Target, a (2Fe-2S)-binding protein: MGNFIKAGKSVEFQDGAMKKVPVKGREILVARVEGNYYAADNRCPHMGGDLSLGKLEGTIVTCPRHSSRFDLKDGKLIRWMKGSGLFYTVGKVLKSPRPLPVCNVKVEGDDVLVEI

Starting design, a 93-residue minibinder: QYYDSYETPYFSIYIEKGEKDGKKVLDGDLYVNLPNGRILAIKSRLSQNASEKDIDKLVLRVYSEFIKAGVERKVAAEAFFEFFIMVMKALEQ

Folding the sequences together gives this model.
């Protein structure tokens, strides 16, 4: 059980957008989607790409480095990397698929808090 | 003049587009630094109209070369992904 730490004020987060926030020395990706907040590790579990520089479509984030895709609701892996054929198969041997670690979020007044 | 390049302390990649015997080609060169100062050099040439089959053959060759040379797994993974992403991007243009 972790502690809820302030990541920022609600006005700092725009609907349909995401950004990287430093929280107790960690890079946390915070997204606001249809009024709900989601938080996850900012570094892509594939090869460490900066997810905040990627694309957000609904709650699905796409990493800019190798196009890994994850659902921010629960960290579920949607696509490990863009590609097909033996590139994809060998790629999975070299780096095994895994989900994106997510964090619980709550809002108290105007404060957006992330559990770490 | 490279079309694209990527260099780290552990490996380097050079992508060049050109023409050979009237055919458009893409040269992809990958160099991996090995222990003891040796370098694994993987030089490749694809048609700029390369098929998925052509890419698959190169994937297998690169993977085999990494295994044969004993490339450390983390280095092999990073070099593999960067190399093939760069190759595939160059083929799309």
């Amino acid at each position: 059980m972790g502690n809820f730490i302030k990541a920022g004020k609600s006005v700092e987060f725009q609907d349909g957008a995401m950004k990287k926030v430093p929280v107790k020395g960690r890079e946390i990706l915070v997204a606001r989607v249809e009024g709900n907040y989601y938080a996850a590790d900012n570094r892509c579990p594939h090869m460490g790409g900066d997810l905040s520089l990627g694309k957000l479509e609904g709650t699905i984030v796409t990493c800019p480095r190798h196009s890994s895709r994850f659902d921010l609701k629960d960290g579920k892996l949607i696509r490990w990397m863009k590609g097909s054929g033996l590139f994809y198969t060998v790629g999975k041997v070299l780096k095994s698929p895994r989900p994106l670690p997510v964090c619980n979020v709550k809002v108290e007044g105007d404060d957006v808090l992330v559990e770490i | 003049q490279y079309y694209d390049s990527y260099e780290t302390p552990y490996f380097s990649i050079y992508i060049e587009k050109g023409e050979k015997d009237g055919k458009k080609v893409l040269d992809g060169d990958l160099y991996v630094n090995l222990p003891n100062g040796r370098i694994l050099a993987i030089k490749s040439r694809l048609s700029q109209n390369a098929s998925e089959k052509d890419i698959d053959k190169l994937v297998l060759r690169v993977y085999s070369e990494f295994i044969k040379a004993g490339v450390e797994r983390k280095v092999a993974a990073e070099a593999f992904f960067e190399f093939f992403i760069m190759v595939m991007k160059a083929l799309e243009q």

The site combines a largely hydrophobic target helix (L86, F87, V90, G91, V93, L94) with neighbouring target loops carrying H46, M47, R65, H66, M81 and S84. The binder meets it with two helices, the first including positions 52 to 63 and the second positions 73 to 92.

All structures and binding outcomes here are computed, not measured. Each round mutates the template, the best design so far, and is compared with it. Target residues are always marked as such, and all others belong to the binder.

## Round 1

The mutations are E to Q at position 82 and F to E at position 84. E82 makes a salt bridge with target R65 and a hydrogen bond with target H66, while F84 rests on target F87. Where does this variant stand against the template?

Result: Behind it in predicted binding. Q82 only grazes target H66. E84 still meets target F87, which gains I55 as a neighbour but loses F81 and I85. Both the missing salt bridge and a charge beside an aromatic ring may contribute.

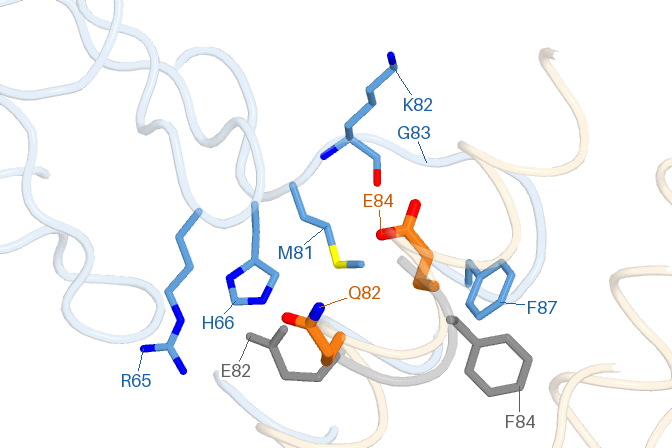
E82Q and F84E near target R65, H66 and F87, with old side chains gray, new ones orange and target residues blue. These views use one predicted model apiece and draw its polar contacts as dashes; the text counts only contacts that most of the models share.

## Round 2

E78 pairs with target R65 and touches target M47. F81 nestles among target H46, M47, H66, M81, F87, G91 and K95. Might E to M at position 78 with F to Y at position 81 bind more poorly?

Result: Yes, much poorer binding is expected. M78 loses the salt bridge and hardly reaches target M47. Y81 gains hydrogen bonds to target H46 and the target G91 backbone, but these apparently cannot offset the lost charge pair or the cost of housing a hydroxyl.

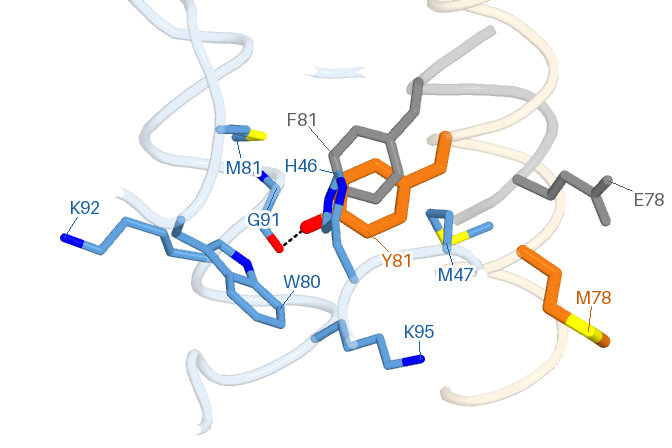
E78M and F81Y beside target H46, M47, G91 and K95.

## Round 3

V59 lies against target L86, F87 and V90, F81 fills the pocket by target M47, and E82 holds target R65 and H66. Could V to A at position 59, F to N at position 81 and E to Q at position 82 boost binding?

Result: No, predicted binding falls sharply, and the complex cannot be modelled reliably. Shrinking two hydrophobic side chains while removing a charge probably strips away too much.

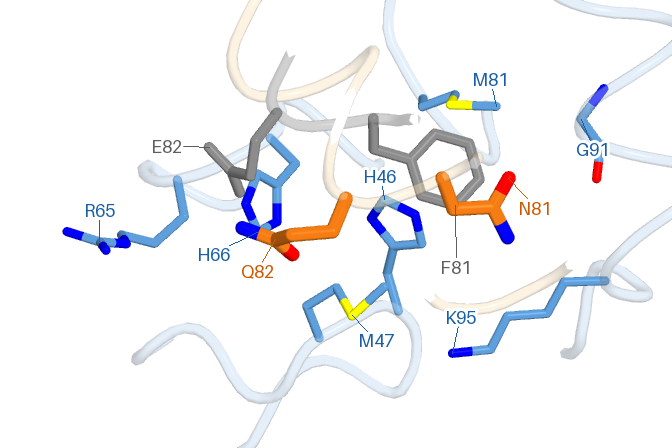
F81N and E82Q with target H46, M47, R65 and H66.

## Round 4

This round changes E to W at position 78, F to Q at position 80 and M to F at position 88. E78 pairs with target R65, F80 covers target F87, V90, G91 and L94, and M88 touches target F87. How is the favourability of binding affected?

Result: It is predicted to drop steeply. No dependable arrangement emerges, though losing a salt bridge and an aromatic cover for the target helix is a plausible cause.

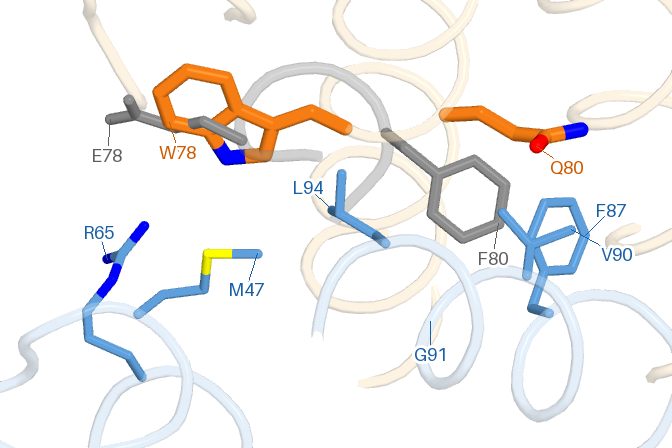
E78W and F80Q near target M47, R65, F87 and L94.

## Round 5

F81 reaches target H46, H66, G91 and K95 in its pocket, and E82 pairs with target R65. What happens to binding with F to L at position 81 and E to R at position 82?

Result: It is predicted to go down. L81 keeps only target M47, M81 and F87, while R82 puts a positive charge near target R65. Y63 picks up target V93, and I85 loses target F87. An underfilled pocket and charge repulsion are likely reasons.

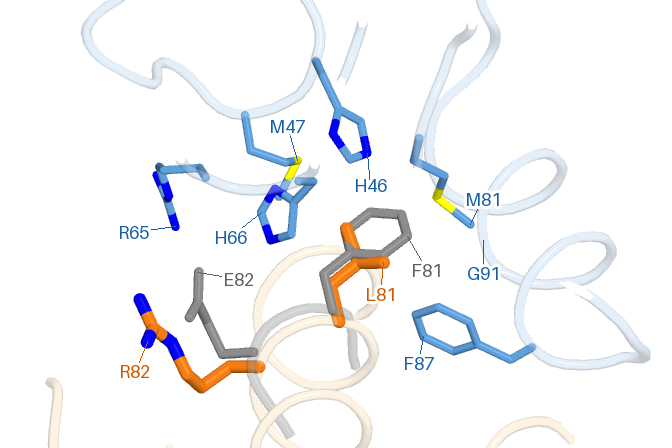
F81L and E82R among target M47, R65, M81 and F87.

## Round 6

D56 and R73 hydrogen-bond to the backbone of target L86 and V93, respectively. Where do D to V at position 56 and R to I at position 73 leave the design?

Result: Far behind the template in predicted binding, with its placement uncertain. Neither new side chain can form hydrogen bonds, so anchors at both ends of the target helix are presumably lost.

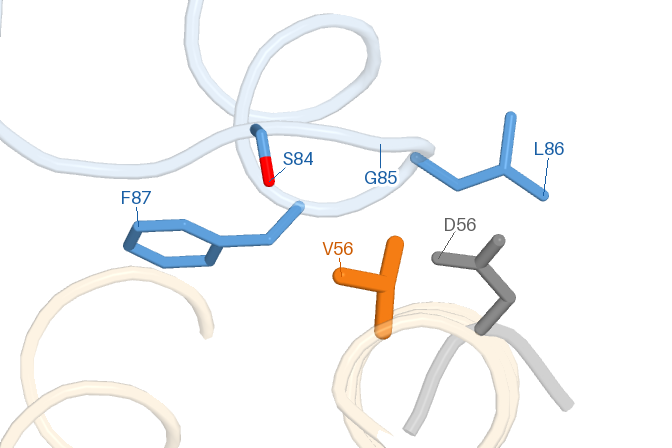
D56V, overlaid on the earlier design's pose, beside target S84, G85, L86 and F87.

## Round 7

V59 touches target L86, F87 and V90, and A77 sits against target M47 and L94. Might V to M at position 59 with A to R at position 77 weaken binding?

Result: Yes, it is expected to be far weaker. The model offers no trustworthy contacts, but longer side chains may crowd these closely packed spots.

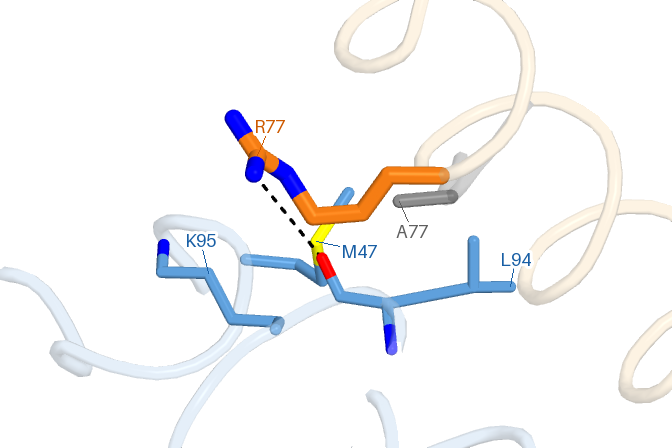
A77R next to target M47, L94 and K95.

## Round 8

E52 hydrogen-bonds to target S84 and the target G85 backbone, while A77 meets target M47 and L94. Could E to P at position 52 and A to W at position 77 strengthen binding?

Result: No, a large loss is predicted, with no clear binding geometry. Proline gives up those hydrogen bonds, and tryptophan may be too bulky for the space alanine occupies.

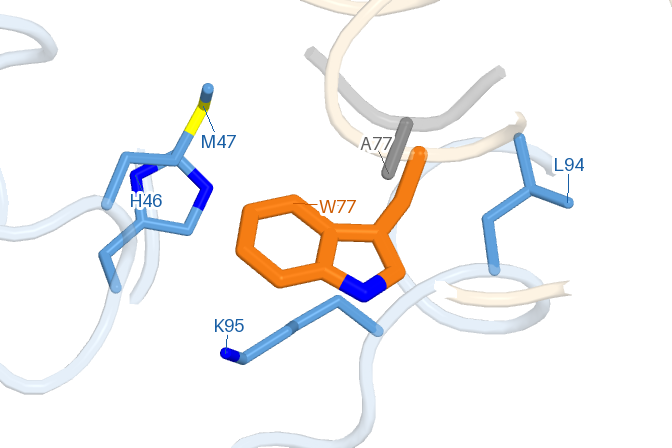
A77W beside target H46, M47, L94 and K95.

## Round 9

R73 bonds to the target V93 backbone, and F80 spans target F87, V90, G91 and L94. How do R to L at position 73 and F to L at position 80 affect the favourability of binding?

Result: It falls greatly in the prediction. L73 trades the hydrogen bond for contact with target L94, and L80 no longer reaches target G91. Hydrophobic character alone seems a poor substitute for the polar anchor and broad ring.

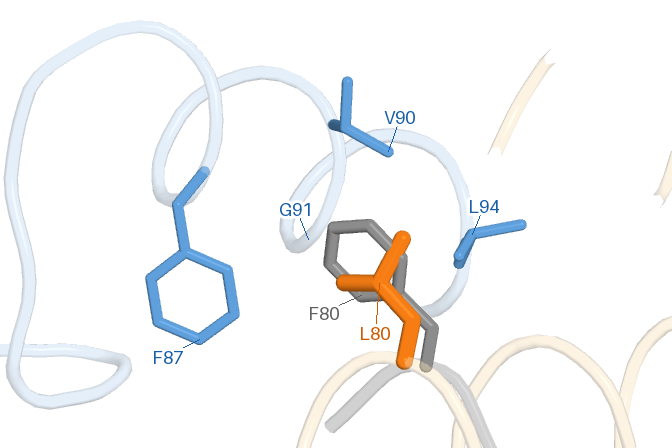
F80L against target F87, V90, G91 and L94.

## Round 10

The mutations are V to M at position 59, which faces target L86, F87 and V90, and E to Y at position 82, which engages target R65 and H66. What happens to binding?

Result: It is expected to drop heavily, and the binder finds no convincing position. Tyrosine cannot keep the salt bridge, and methionine may fit less neatly than valine.

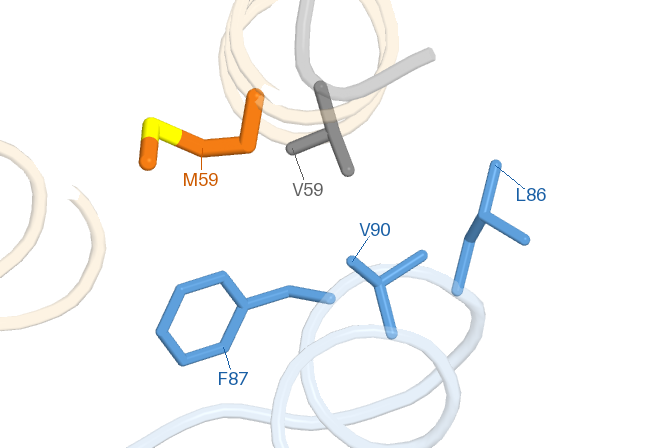
V59M facing target L86, F87 and V90.

## Round 11

Y6 just brushes target R65, Y63 rests on target V90 and L94, and E82 holds target R65 and H66. How does a variant with Y to R at position 6, Y to L at position 63 and E to Y at position 82 compare with the template?

Result: Its predicted binding is far behind, and its contacts are unresolved. Removing an acid while adding a positive charge near target R65 is plausibly unfavourable.

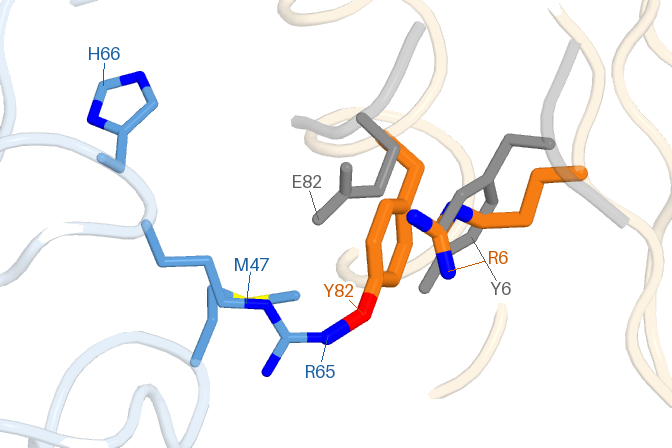
Y6R and E82Y with target M47, R65 and H66.

## Round 12

V59 contacts the target helix, E82 pairs with target R65, and I85 touches target H66 and F87. Might V to M at position 59, E to R at position 82 and I to V at position 85 give poorer binding?

Result: Yes, far poorer binding is predicted, without a reliable complex to inspect. Repulsion between R82 and target R65 is a reasonable suspect, though the mutations are not separated. The starting design remains the template.

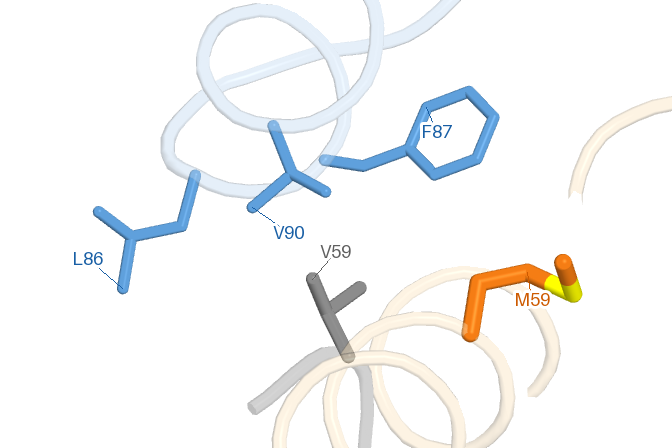
V59M alongside target L86, F87 and V90.

## Round 13

E82 engages target R65 and H66, and I85 leans on target H66 and F87. Could E to D at position 82 with I to T at position 85 boost binding?

Result: Yes, predicted binding improves, and this variant becomes the template. D82 keeps the salt bridge and hydrogen bond, and adds a bond from its own backbone to target H66. T85 retains target H66 but not target F87. The shorter acid and smaller neighbour may let the target loop settle closer.

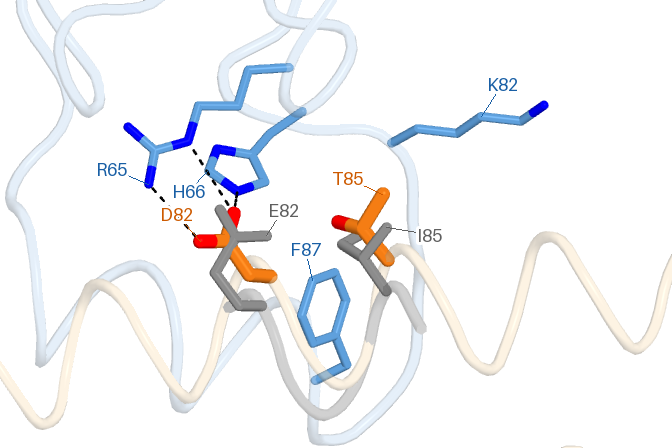
E82D and I85T near target R65, H66 and F87.

## Round 14

T8 has no lasting contact with the target, whereas D82 grips target R65 and H66. How is the favourability of binding affected by T to S at position 8 and D to N at position 82?

Result: It is computed to go down. S8 also makes no lasting contact, and N82 only skims target R65 and H66. Asparagine is close to aspartate in size, which suggests that the charge matters.

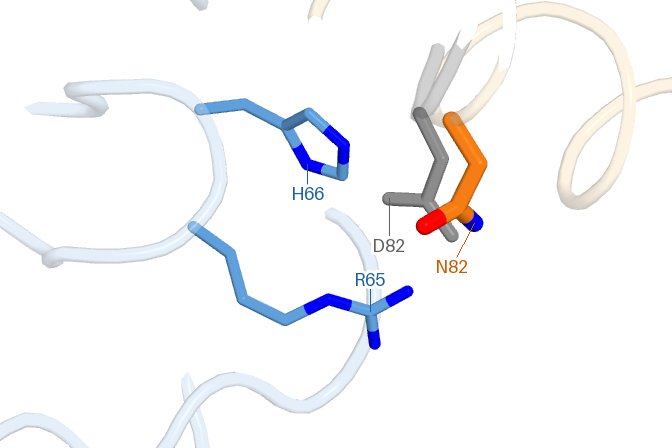
D82N beside target R65 and H66.

## Round 15

In this template, F81 fills its pocket and also reaches target L94, F84 touches target F87, and E92 forms a salt bridge with target K82. What happens to binding with F to R at position 81, F to I at position 84 and E to R at position 92?

Result: A steep decline is predicted, with no settled arrangement. Arginine probably suits neither the largely hydrophobic pocket nor a place opposite the target's lysine.

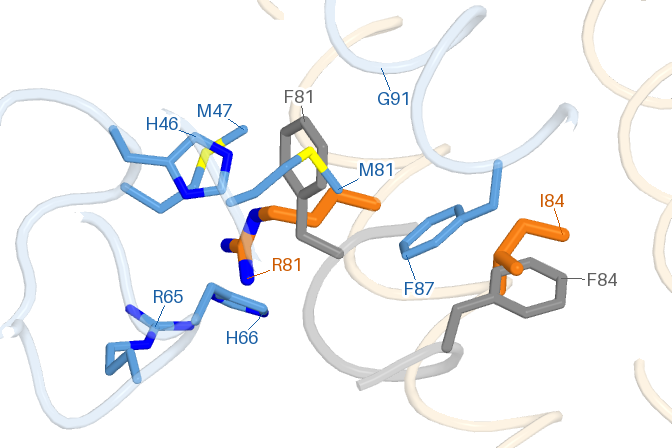
F81R and F84I among target H46, M47, M81 and F87.

## Round 16

E52 bonds to target S84 and G85, D56 bonds to the target L86 backbone, and F81 occupies the pocket by target M47. Where do E to T at position 52, D to I at position 56 and F to H at position 81 put the design?

Result: Far behind the template in predicted binding. The complex is too uncertain to read, but losing the D56 anchor and making the pocket ring smaller and more polar could both hurt.

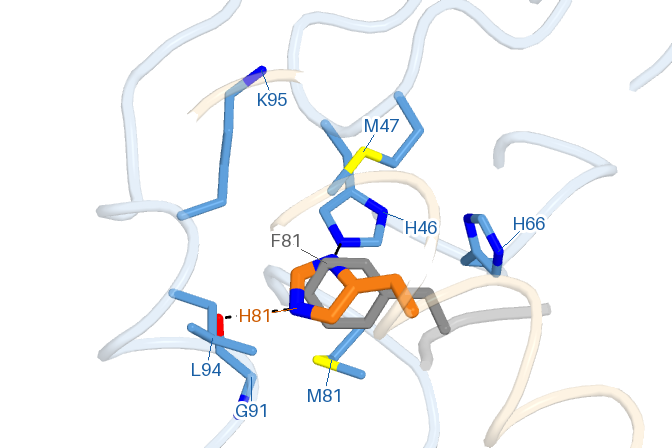
F81H with target H46, M47, H66 and M81.

## Round 17

E52 bonds to target S84 and G85, M88 touches target F87, and K89 has no stable target partner. Might E to Q at position 52, M to E at position 88 and K to R at position 89 weaken binding?

Result: No, better binding is expected, and all three enter the template. Q52 keeps a bond to target S84 and lies against target G85. E88 meets target G83 and F87 and bonds to both the side chain and backbone of target S84. R89 bonds to target S67 and the target P64 backbone.

Meanwhile, V59 and Y63 lose target V90, and R73 loses its bond to target V93. The wider polar network probably outweighs these losses, although no mutation can be credited alone.

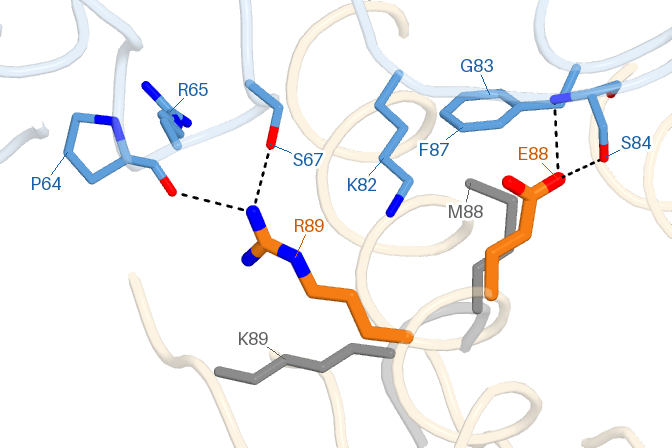
M88E and K89R near target P64, S67, G83 and S84.

## Round 18

D56 bonds to the target L86 backbone, and R89 to target P64 and S67. Could D to L at position 56 with R to M at position 89 tighten binding?

Result: No, it is predicted to weaken greatly, and no credible placement is found. Both replacements remove hydrogen-bonding groups, which hydrophobic bulk seems unable to make up for.

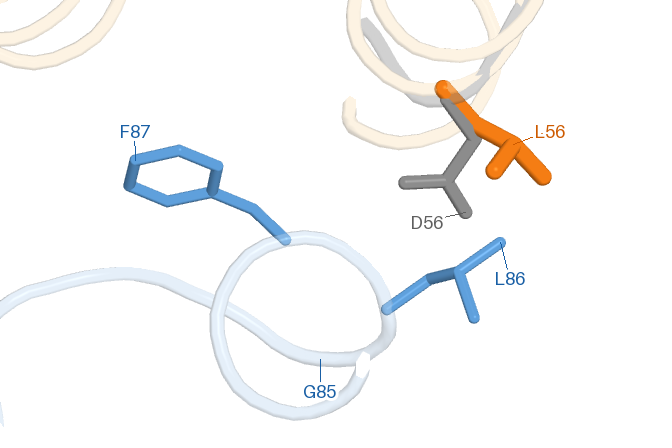
D56L beside target G85, L86 and F87.

## Round 19

Neither K57 nor A76 consistently touches the target. What happens to binding with K to A at position 57 and A to L at position 76?

Result: It is predicted to go up, and both mutations are kept. L76 reaches target L94, and Y63 regains target V90, so fuller cover of the target helix is the likely gain. A57 makes no lasting contact, leaving any contribution from it unexplained.

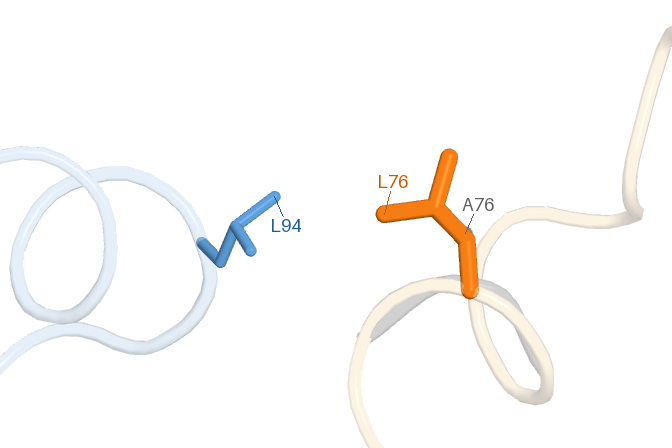
A76L next to target L94.

## What does this target want from a binder?

The best design comes from round 19 and is predicted to bind far better than the start. It carries Q52, A57, L76, D82, T85, E88 and R89.

Final design: QYYDSYETPYFSIYIEKGEKDGKKVLDGDLYVNLPNGRILAIKSRLSQNASQKDIDALVLRVYSEFIKAGVERKVLAEAFFDFFTMVERALEQ

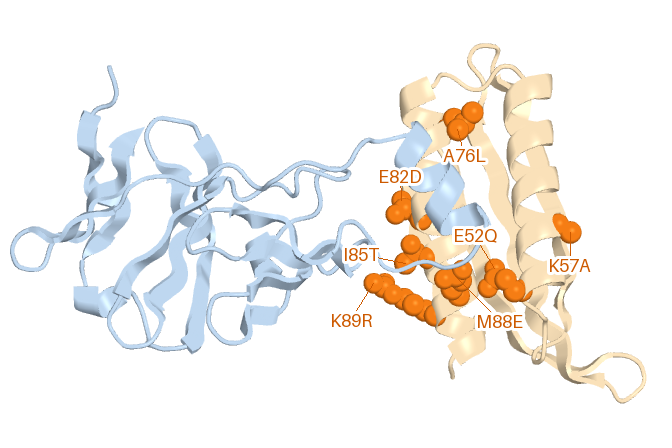
The whole final complex, with the target pale blue, the binder pale orange and side chains that differ from the start as orange spheres.

The predictions favour a hydrophobic centre, with phenylalanine at position 81 in the pocket around target M47 and M81, and at position 80 across the target helix. V59, L60, Y63, L76 and F84 extend the cover over target L86, F87, V90 and L94.

Around that centre, they favour matched polar partners. Position 82 calls for an acid facing target R65 and H66, best as aspartate accompanied by T85. E78 and E92 pair with target R65 and K82, respectively, while D56 and R73 bond to the backbone at either end of the target helix. Q52 and E88 engage target S84, and R89 reaches target P64 and S67.

The predictions disfavour variants that neutralise or reverse the paired acids, replace F80 or F81, put bulk at position 77, resize V59, or make position 56, 73 or 89 hydrophobic. Because every round combines mutations, these individual preferences are inferences. The modelled gains come from designs that keep the aromatic centre and charge pairs while adding contacts around them.